Interviewer: The target is the energy transducer TonB from a Thermoanaerobaculia bacterium: MARRMKIEGTVELSLLVDETGKVLDVRLDKGVQQNVGINEAATQAARTAKFNPATKDGVRVKMWYRLTIPFRL

The starting antibody Fv is: VH: QVQLVQSGAEVKKPGSSVKVSCKASGGSFSFYTISWVRQAPGQGLEWMGGIIPISGYTNYAQKFQGRVTITADESTSTAYMELSSLRSEDTAVYYCARSPLIDIPRGALDVWGQGTMVTVSS VL: QSVLTQPPSVSGAPGQRVTISCTGGNSNIGAGNSIHWYQQLPGAAPKLLIYGEDNRPSGVPDRFSGSQSGTSASLAITGLQADDEADYYCQSTDSDGLHVFFGGGTQLTVL

Predicted structure:
């Protein structure tokens, strides 16, 4: 049986990623209740992240992604 | 193009430690899990553990708990795996690989490093 | 012990169809967790071949396909070619996507 570090909270974000991989918008869907600073930190980090753009039929498209981040507080 | 570039091959004595690096270039390091997977000669793939660099969250296979330490440095986009108390059975190729935290394709190891051969012999 | 079971080897002649099974349990495949597949050519790092049951990354030919039902998954290779000779691994995660489980691997021989 594998062991893993305790998860003390989970942040869920929705990210709008454009055709170049730039994050255009970030929405906090779920945050940790006892430390709103973590919610803000994750949201701000996501705004500056780059992702591979989605493709549809080989063409890059703008798309909403869901991002789930476990934290150890 | 995202690449994971690992440090070079190592020859170690039993009882020592090894630390392998994995540098991401050409893409995002954040919001991925960086996993370490080893393969002994003629054997299958064996997951050792992983880290989510942005949160510092680590998860280790029970077999390696207590001997492996996985760290990441976001400023250099580099992950590290250190394995201590080496034995001859630890002779293997050690790979790093990433999987996204986004829901497509969640959990798939979509980019692999080239591998680092670690030989443990007396 | 692997929680995902694969046959140690399979074989087929050029042009034939082969399948490679991956049998798990209720806590992984049976819980709806996706199975990913990897090809490892001799001397190379593994390469993602199929993800999320039956999606192919760019550059993977459509003669590779996956399926998943109950507690099992399957990789199918049609139009078998000599350079398909490789080791193939299935992979799952726990429900959070954080712990990785590999099958034991299947050696495909093309006769």
């Amino acid at each position: 049986m594998a062991r893993r570090m305790k998860i003390e909270g989970t942040v869920e974000l929705s990210l709008l990623v454009d055709e170049t991989g730039k994050v255009l918008d970030v929405r906090l869907d779920k945050g940790v209740q006892q430390n709103v600073g973590i919610n803000e930190a994750a949201t701000q980090a996501a705004r500056t992240a780059k992702f591979n753009p989605a493709t549809k039929d080989g063409v890059r498209v703008k798309m909403w992604y869901r991002l789930t981040i476990p934290f150890r507080l | 193009q995202v690449q994971l570039v690992q440090s070079g091959a190592e020859v170690k004595k039993p009882g020592s430690s090894v630390k392998v690096s994995c540098k991401a270039s050409g893409g995002s390091f954040s919001f991925y899990t960086i996993s370490w997977v080893r393969q002994a000669p003629g054997q299958g793939l064996e997951w050792m553990g992983g880290i989510i660099p942005i949160s510092g969250y680590t998860n280790y296979a029970q077999k390696f708990q207590g001997r492996v330490t996985i760290t990441a440095d976001e400023s250099t986009s580099t992950a590290y795996m250190e394995l201590s108390s080496l034995r001859s059975e630890d002779t293997a190729v050690y790979y790093c690989a990433r999987s996204p935290l986004i829901d497509i394709p969640r959990g798939a190891l979509d980019v692999w490093g080239q591998g680092t051969m670690v030989t443990v012999s007396s | 012990q692997s929680v995902l079971t694969q046959p140690p080897s399979v074989s087929g002649a050029p042009g034939q169809r082969v399948t490679i099974s991956c049998t798990g349990g209720n806590s992984n495949i049976g819980a709806g967790n996706s199975i990913h597949w990897y090809q490892q050519l001799p001397g190379a790092a593994p390469k993602l071949l199929i993800y999320g049951e039956d999606n192919r990354p760019s550059g993977v030919p459509d003669r590779f396909s996956g399926s998943q039902s109950g507690t099992s998954a399957s990789l199918a290779i049609t139009g078998l070619q000599a350079d398909d000779e490789a080791d193939y691994y299935c992979q799952s995660t726990d429900s959070d996507g954080l712990h990785v489980f590999f099958g034991g691997g299947t050696q495909l021989t093309v006769l």

Designer: Every structure and binding outcome here is computed by a prediction model rather than measured.

Interviewer: Numbering runs sequentially along each chain, with H: for heavy, L: for light and no prefix for the target. The first candidate has asparagine in place of H:Asp103, which lies against Arg66 and hydrogen-bonds to its backbone, and leucine in place of L:His99, which has no stable contact. Tell me what they do to affinity.

Designer: They raise predicted affinity, so both enter the baseline. H:Asn103 keeps the Arg66 contacts, L:Leu99 settles against Ala2, Arg3 and Arg4, and H:Asn59 gains a bond to the Met5 backbone. A better hold on the target's N-terminal segment may be the reason, though neither substitution appears alone.

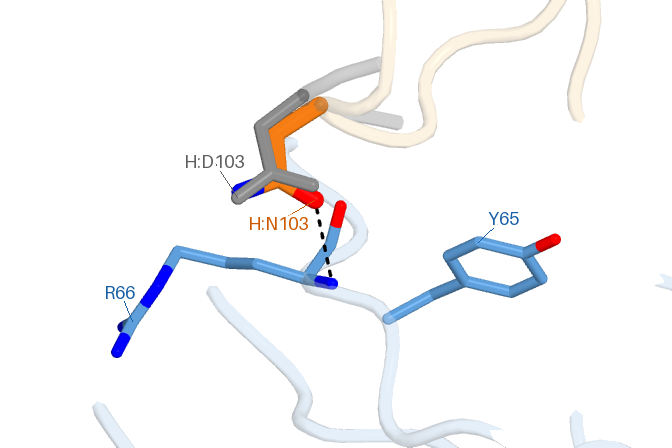
Asparagine in place of H:Asp103 near Tyr65 and Arg66, with the old side chain gray, the new one orange and the target's residues blue. Here and below, any dashes link polar atoms that lie close in one sampled model; the text goes by what most predictions agree on, which may be fewer bonds.

Interviewer: Any binding benefit from tyrosine in place of H:Asn103, the residue paired with Arg66?

Designer: None, it's a predicted liability. The tyrosine contacts Asn52 and bonds to its backbone, abandoning Arg66. Aspartate and asparagine both support the Arg66 pairing, so the ring is probably too bulky for it.

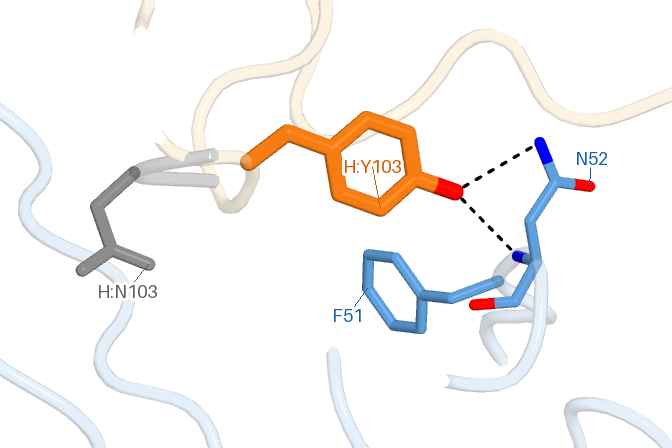
Tyrosine in place of H:Asn103 near Phe51 and Asn52, with the old binder laid onto the new pose.

Interviewer: Take glutamate in place of H:Ser28, which grazes Ala49 and Lys50, and asparagine in place of H:Ile104, which grazes Met63 and Tyr65. Does this candidate bind worse than the baseline?

Designer: No, it's predicted to bind better, and both are carried forward. H:Glu28 rests against Ala49, H:Asn104 touches and hydrogen-bonds to Tyr65, and H:Tyr32 now meets Phe51. Both positions trade marginal contacts for firmer ones, which plausibly helps, but I can't divide the credit.

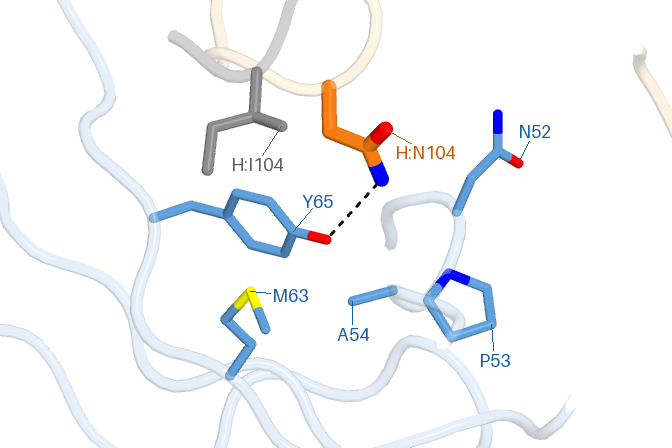
Asparagine in place of H:Ile104, with Asn52, Pro53, Ala54, Met63 and Tyr65.

Interviewer: H:Tyr32 sits against Phe51, while H:Tyr57 bonds to the Met5 backbone and covers Met5, Ile7, Pro70 and Arg72. Imagine arginine in place of H:Tyr32 and leucine in place of H:Tyr57. How would affinity compare?

Designer: Predicted affinity is far lower, and the model finds no convincing way to seat the binder. There are no new contacts to interpret. Leucine lacks tyrosine's hydroxyl and broad ring, and arginine brings charge beside a phenylalanine, so either could be responsible.

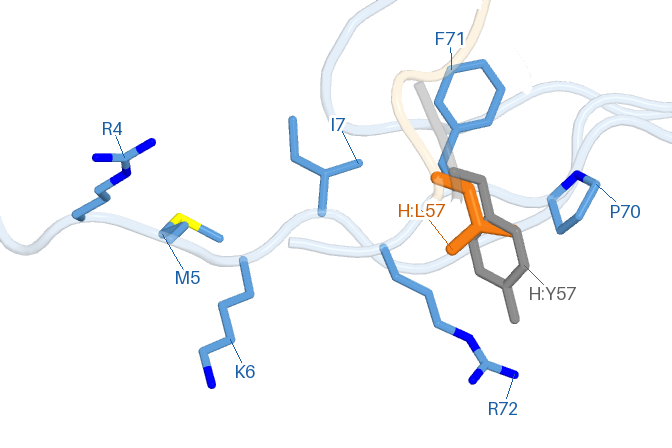
Leucine in place of H:Tyr57, with the target's Arg4 to Ile7 and Pro70 to Arg72.

Interviewer: Tell me what glutamate in place of L:Asn55 does. The asparagine has no lasting target contact.

Designer: It leaves predicted affinity about unchanged, so the baseline stays. The glutamate finds no partner either. Elsewhere L:Gln1 meets Met1, with no evident payoff.

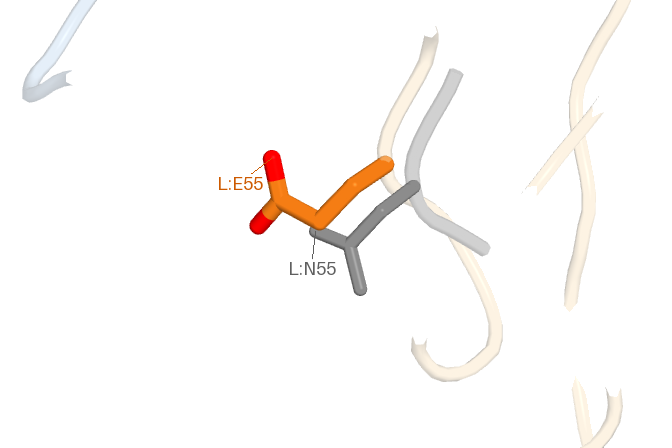
Glutamate in place of L:Asn55, with no target residue close enough to draw.

Interviewer: Any benefit from valine in place of H:Thr33, which also lacks a steady contact?

Designer: No predicted benefit and no harm, and we keep threonine. Valine is much the same shape and likewise stays clear of the target, so the hydroxyl seems dispensable.

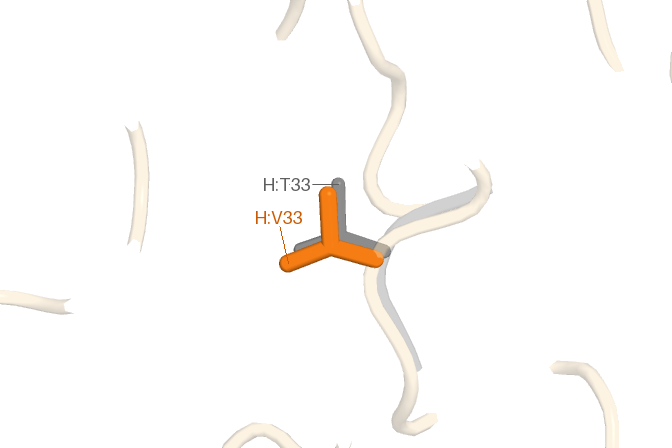
Valine in place of H:Thr33, with no target residue within drawing range.

Interviewer: H:Ile52 leans on Pro70. Is the candidate with phenylalanine in its place worse than the baseline?

Designer: Yes, it's predicted to be worse. The ring still reaches Pro70, but H:Phe31 loses Ile69, H:Tyr32 loses Phe51, and H:Asn103 loses its backbone-to-backbone bond with Arg66. I infer that the extra bulk pushes the other loops out of position.

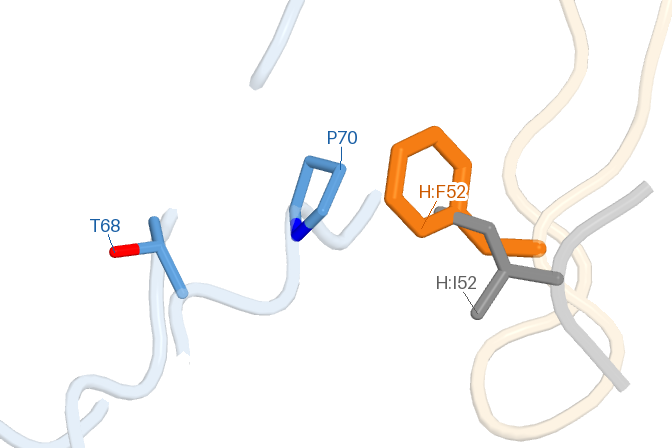
Phenylalanine in place of H:Ile52, beside Thr68 and Pro70.

Interviewer: Imagine the baseline with only lysine in place of H:Arg98, which just brushes Asn52. How would affinity compare?

Designer: It would be lower, by the prediction. Lysine makes no stable target contact, while H:Tyr32 loses Phe51, H:Ile102 loses Leu67 and H:Asn103 loses a bond to the Arg66 backbone. The charge is the same, so arginine's branched, hydrogen-bonding tip may be bracing CDR-H3 from its base.

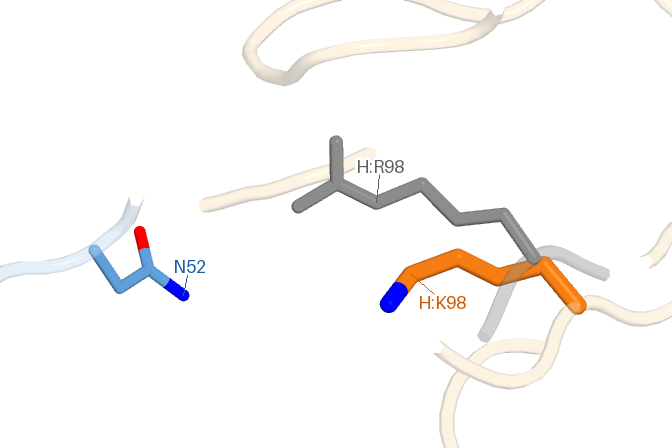
Lysine in place of H:Arg98, near Asn52.

Interviewer: Tell me what tryptophan in place of H:Glu28, the neighbor of Ala49, does to affinity.

Designer: It lowers predicted affinity. The binder adopts a different pose, with the tryptophan against Ile38, Phe71 and Leu73. A large hydrophobic ring may favor that greasy patch at the expense of the original fit.

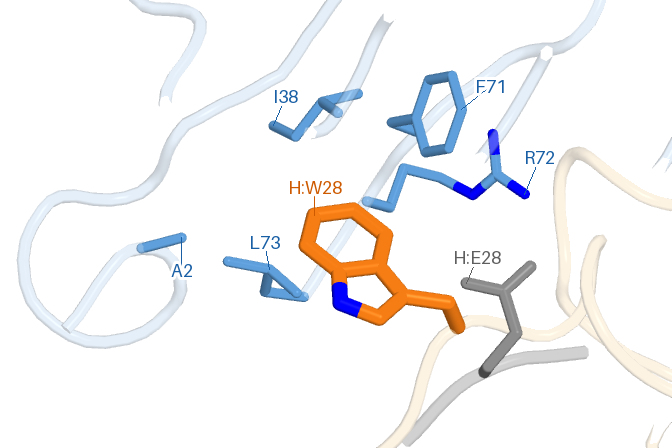
Tryptophan in place of H:Glu28 near Ile38, Phe71, Arg72 and Leu73, with the old binder laid onto the new pose.

Interviewer: H:Ser55 bonds to the Pro70 backbone and touches Phe71, while H:Pro105 skims Asn52. Any benefit from glycine in place of H:Ser55 with histidine in place of H:Pro105?

Designer: None, the pair is a predicted liability. Glycine loses the Pro70 bond and hardly reaches Phe71. Histidine lies against Tyr65, but H:Asn104 stops bonding to that tyrosine. The lost hydrogen bonds probably outweigh the new contacts, including L:Gln1 with Met1, though either substitution could be at fault.

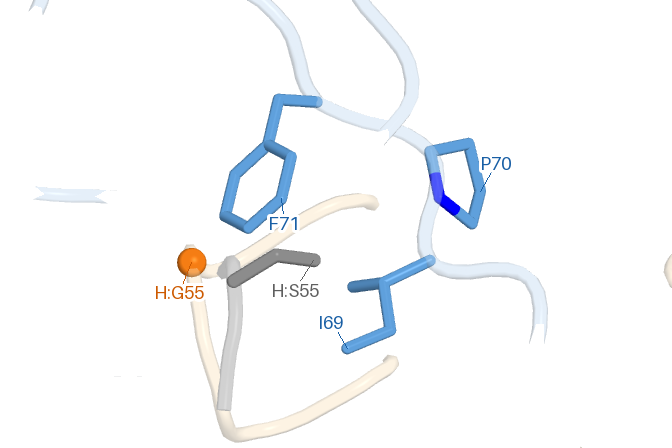
Glycine in place of H:Ser55, with Ile69, Pro70 and Phe71.

Interviewer: H:Phe31 nestles among Ala45, Ala46, Ala49, Phe51, Leu67 and Ile69. Is the candidate with tyrosine in its place worse?

Designer: Yes, its predicted binding is weaker. Tyrosine touches Ala42 and bonds to its backbone, but gives up Ala49, and H:Asp110 loses a bond to Asn52. This nonpolar pocket probably has little room for an added hydroxyl, even one that finds a partner.

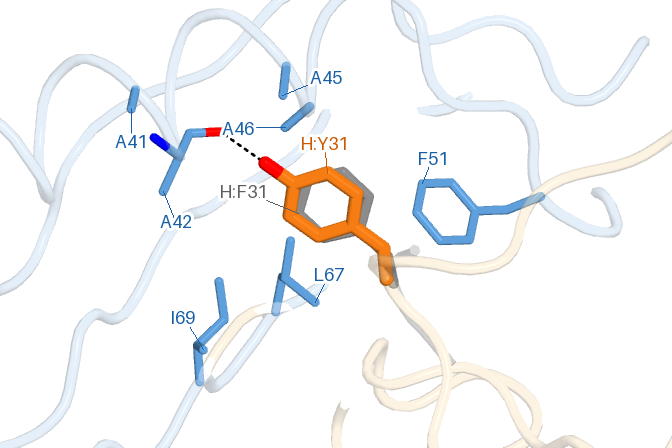
Tyrosine in place of H:Phe31, among Ala42, Ala45, Ala46, Phe51, Leu67 and Ile69.

Interviewer: Imagine glutamine in place of H:Leu101, which rests on Leu67, and glycine in place of L:Asp94, which grazes Arg4. How would affinity compare?

Designer: The model expects lower affinity. Glutamine keeps Leu67 and bonds to the Thr68 backbone, while glycine makes no steady contact. The cost could come from a polar group beside Leu67 or from losing a negative charge near Arg4.

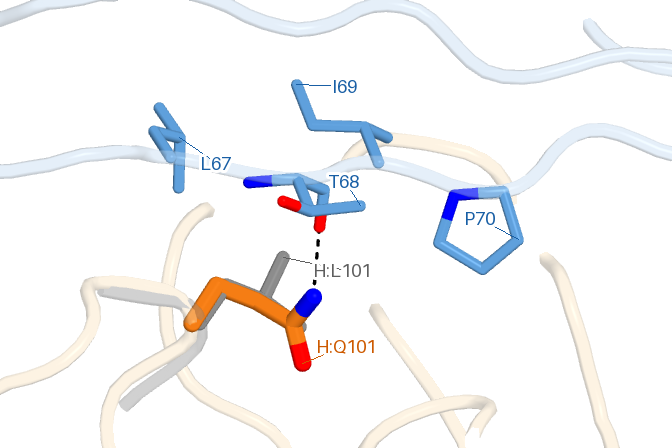
Glutamine in place of H:Leu101, along Leu67, Thr68, Ile69 and Pro70.

Interviewer: Tell me what happens with tyrosine in place of H:Leu101, next to Leu67, and glycine in place of H:Arg106, which lightly touches Thr68.

Designer: Predicted affinity falls steeply, and no reliable arrangement of the complex emerges. The ring might crowd the target's strand, or glycine might loosen the loop. This candidate can't distinguish the two.

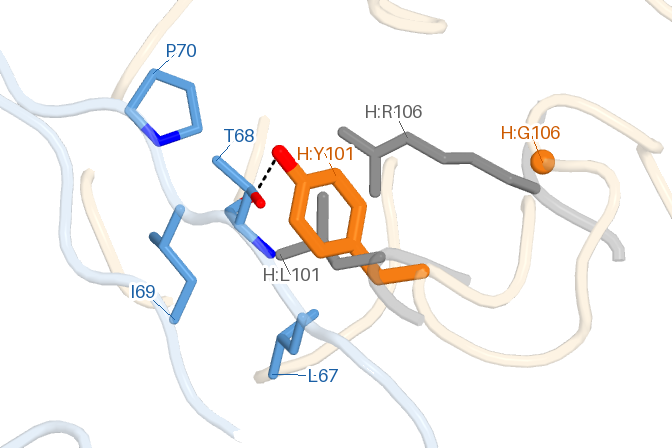
Tyrosine in place of H:Leu101 and glycine in place of H:Arg106, with Leu67 to Pro70.

Interviewer: Any benefit from tyrosine in place of H:Phe31, in its pocket of alanines, Phe51, Leu67 and Ile69, combined with asparagine in place of L:Asp94, at the fringe of Arg4?

Designer: No, that's a predicted liability too. Tyrosine keeps phenylalanine's contacts without gaining a hydrogen bond, and asparagine still only skims Arg4. The contacts don't explain the drop, but the tyrosine alone is also unfavorable, so I suspect its hydroxyl.

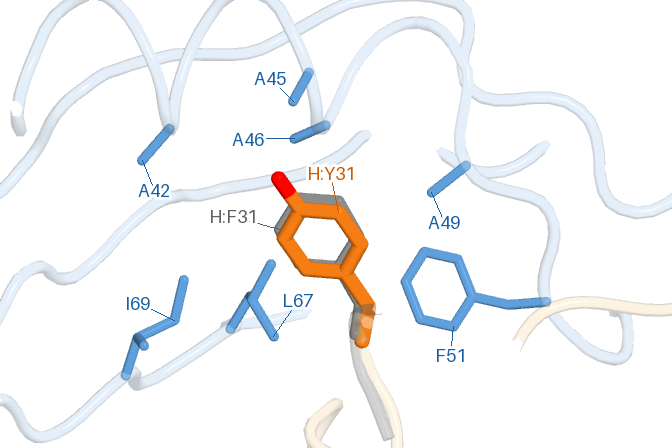
Tyrosine in place of H:Phe31, with Ala42, Ala45, Ala46, Ala49, Phe51, Leu67 and Ile69.

Interviewer: Staying in that pocket, is the candidate with isoleucine in place of H:Phe31 worse than the baseline?

Designer: No, it's predicted to be better, and it becomes the baseline. Isoleucine contacts Ala42, Ala45, Ala46 and Ile69, releasing Ala49, Phe51 and Leu67. H:Glu28 now reaches Ala45 and bonds to Thr48, and H:Ile54 meets Ala41, although the bonds from H:Asn104 to Tyr65 and H:Asp110 to Asn52 disappear. A smaller nonpolar side chain seems to let the neighboring loops draw closer to the helix.

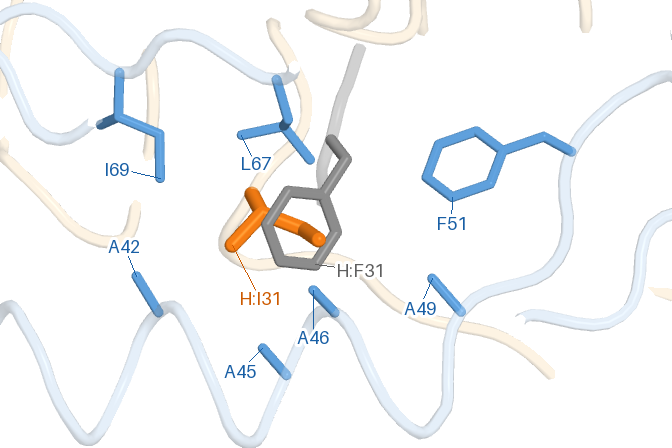
Isoleucine in place of H:Phe31, with Ala42, Ala45, Ala46, Ala49, Phe51, Leu67 and Ile69.

Interviewer: H:Leu101 now touches Leu67 and Ile69 and pairs backbones with Thr68, while L:Leu99 covers Ala2, Arg3 and Arg4. Imagine phenylalanine in place of H:Leu101 and methionine in place of L:Leu99. How would affinity compare?

Designer: It would be far lower in the model. Phenylalanine touches Leu67, Thr68 and Pro70 but loses the backbone pairing, and methionine retains only Arg4. H:Tyr32 also loses Phe51, and L:Leu98 loses Pro70. The ring may wedge the backbones apart, though methionine could share the blame.

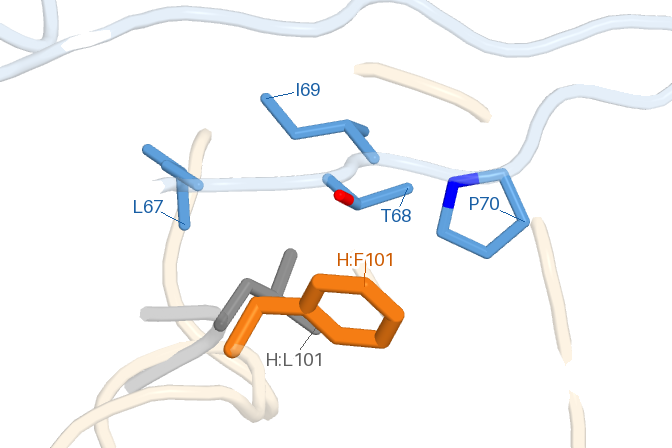
Phenylalanine in place of H:Leu101, along Leu67 to Pro70.

Interviewer: Tell me what glycine in place of H:Pro105 does. In this baseline the proline has no steady target contact.

Designer: It raises predicted affinity and is carried forward. Glycine makes no steady contact either, but H:Asn104 regains its bond to Tyr65 and H:Arg106 bonds to the Thr68 backbone. In exchange, H:Leu101 leaves Leu67, and bonds from L:Tyr51 to the Pro53 backbone and L:Asn55 to Thr55 are lost. Removing proline's constraint probably lets CDR-H3 position its neighbors better.

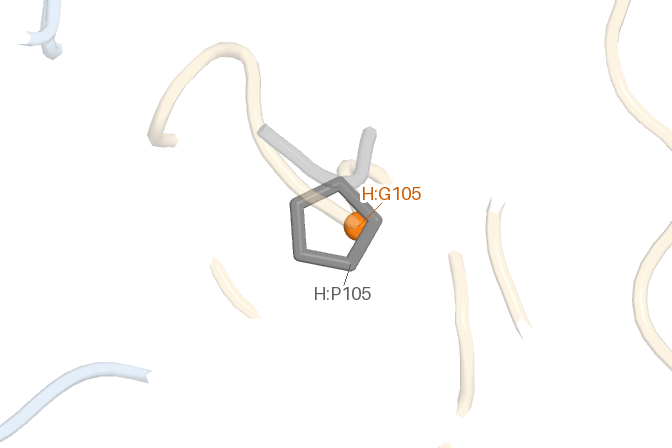
Glycine in place of H:Pro105, with no target residue near enough to show.

Interviewer: Any benefit from tyrosine alone in place of H:Leu101, whose backbone pairs with Thr68?

Designer: None, it's a large predicted liability. Tyrosine only brushes Leu67 and Thr68, and the pairing is gone. So are the bonds from H:Asn104 to the Asn52 backbone and H:Arg106 to the Thr68 backbone. Every candidate with a ring here fares badly, and this one isolates it, suggesting that the bulk keeps the loop off the strand.

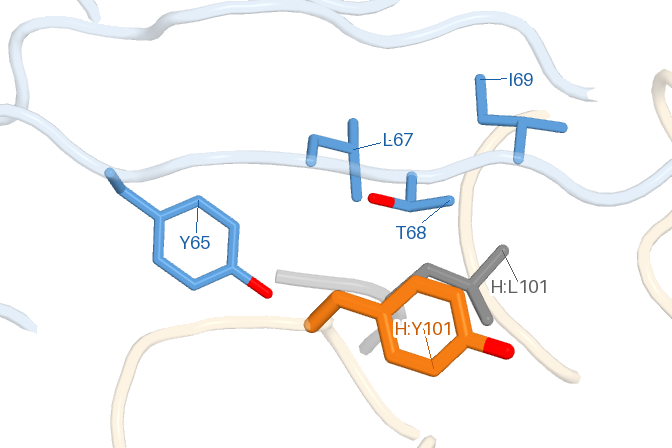
Tyrosine in place of H:Leu101, with Tyr65, Leu67, Thr68 and Ile69.

Interviewer: Which design comes out best overall?

Designer: The one carrying H:Glu28, H:Ile31, H:Asn103, H:Asn104, H:Gly105 and L:Leu99. It is predicted to bind far better than the start, with a confidently modelled interface. Its sequence is: VH: QVQLVQSGAEVKKPGSSVKVSCKASGGEFSIYTISWVRQAPGQGLEWMGGIIPISGYTNYAQKFQGRVTITADESTSTAYMELSSLRSEDTAVYYCARSPLINNGRGALDVWGQGTMVTVSS VL: QSVLTQPPSVSGAPGQRVTISCTGGNSNIGAGNSIHWYQQLPGAAPKLLIYGEDNRPSGVPDRFSGSQSGTSASLAITGLQADDEADYYCQSTDSDGLLVFFGGGTQLTVL

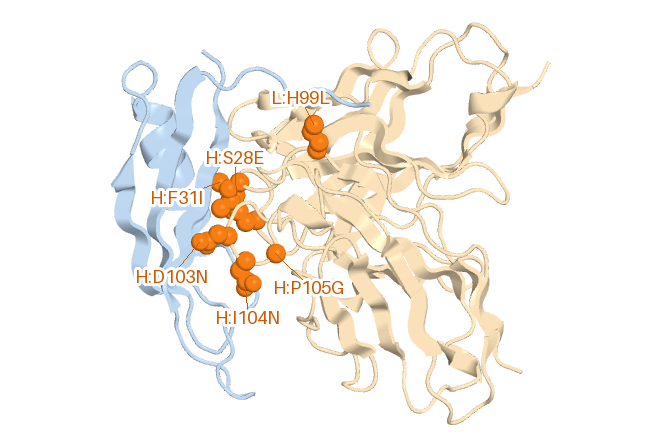
The whole final complex, with the target pale blue, the binder pale orange and side chains that differ from the start as orange spheres.

Interviewer: So what does this target want from a binder?

Designer: The predictions favor a CDR-H3 that pairs its backbone with the target's strand at Arg66 and Thr68. That suggests leucine at H:101 and a compact polar residue at H:103, with H:Ile102 against Phe51, Tyr65 and Leu67. Asparagine at H:104 bonds to Tyr65, glycine at H:105 appears to free the loop, and H:Arg98 is worth keeping behind it.

At the alanine-rich helix, they favor a modest hydrophobe such as isoleucine at H:31, with H:Glu28 reaching Thr48 and H:Tyr32 beside Phe51. Around Pro70, the favored design keeps H:Ile52, the hydrogen-bonding H:Ser55 and the broad ring of H:Tyr57. L:Leu98 and L:Leu99 cover the N-terminal segment, where L:Asp96 forms a salt bridge with Arg4.

The main thing to avoid is added bulk. New aromatic rings at H:28, H:52, H:103 and especially H:101 all weaken predicted binding, as does tyrosine at H:31. Several of them gain a contact or hydrogen bond of their own, so judge a substitution by what happens across the whole interface.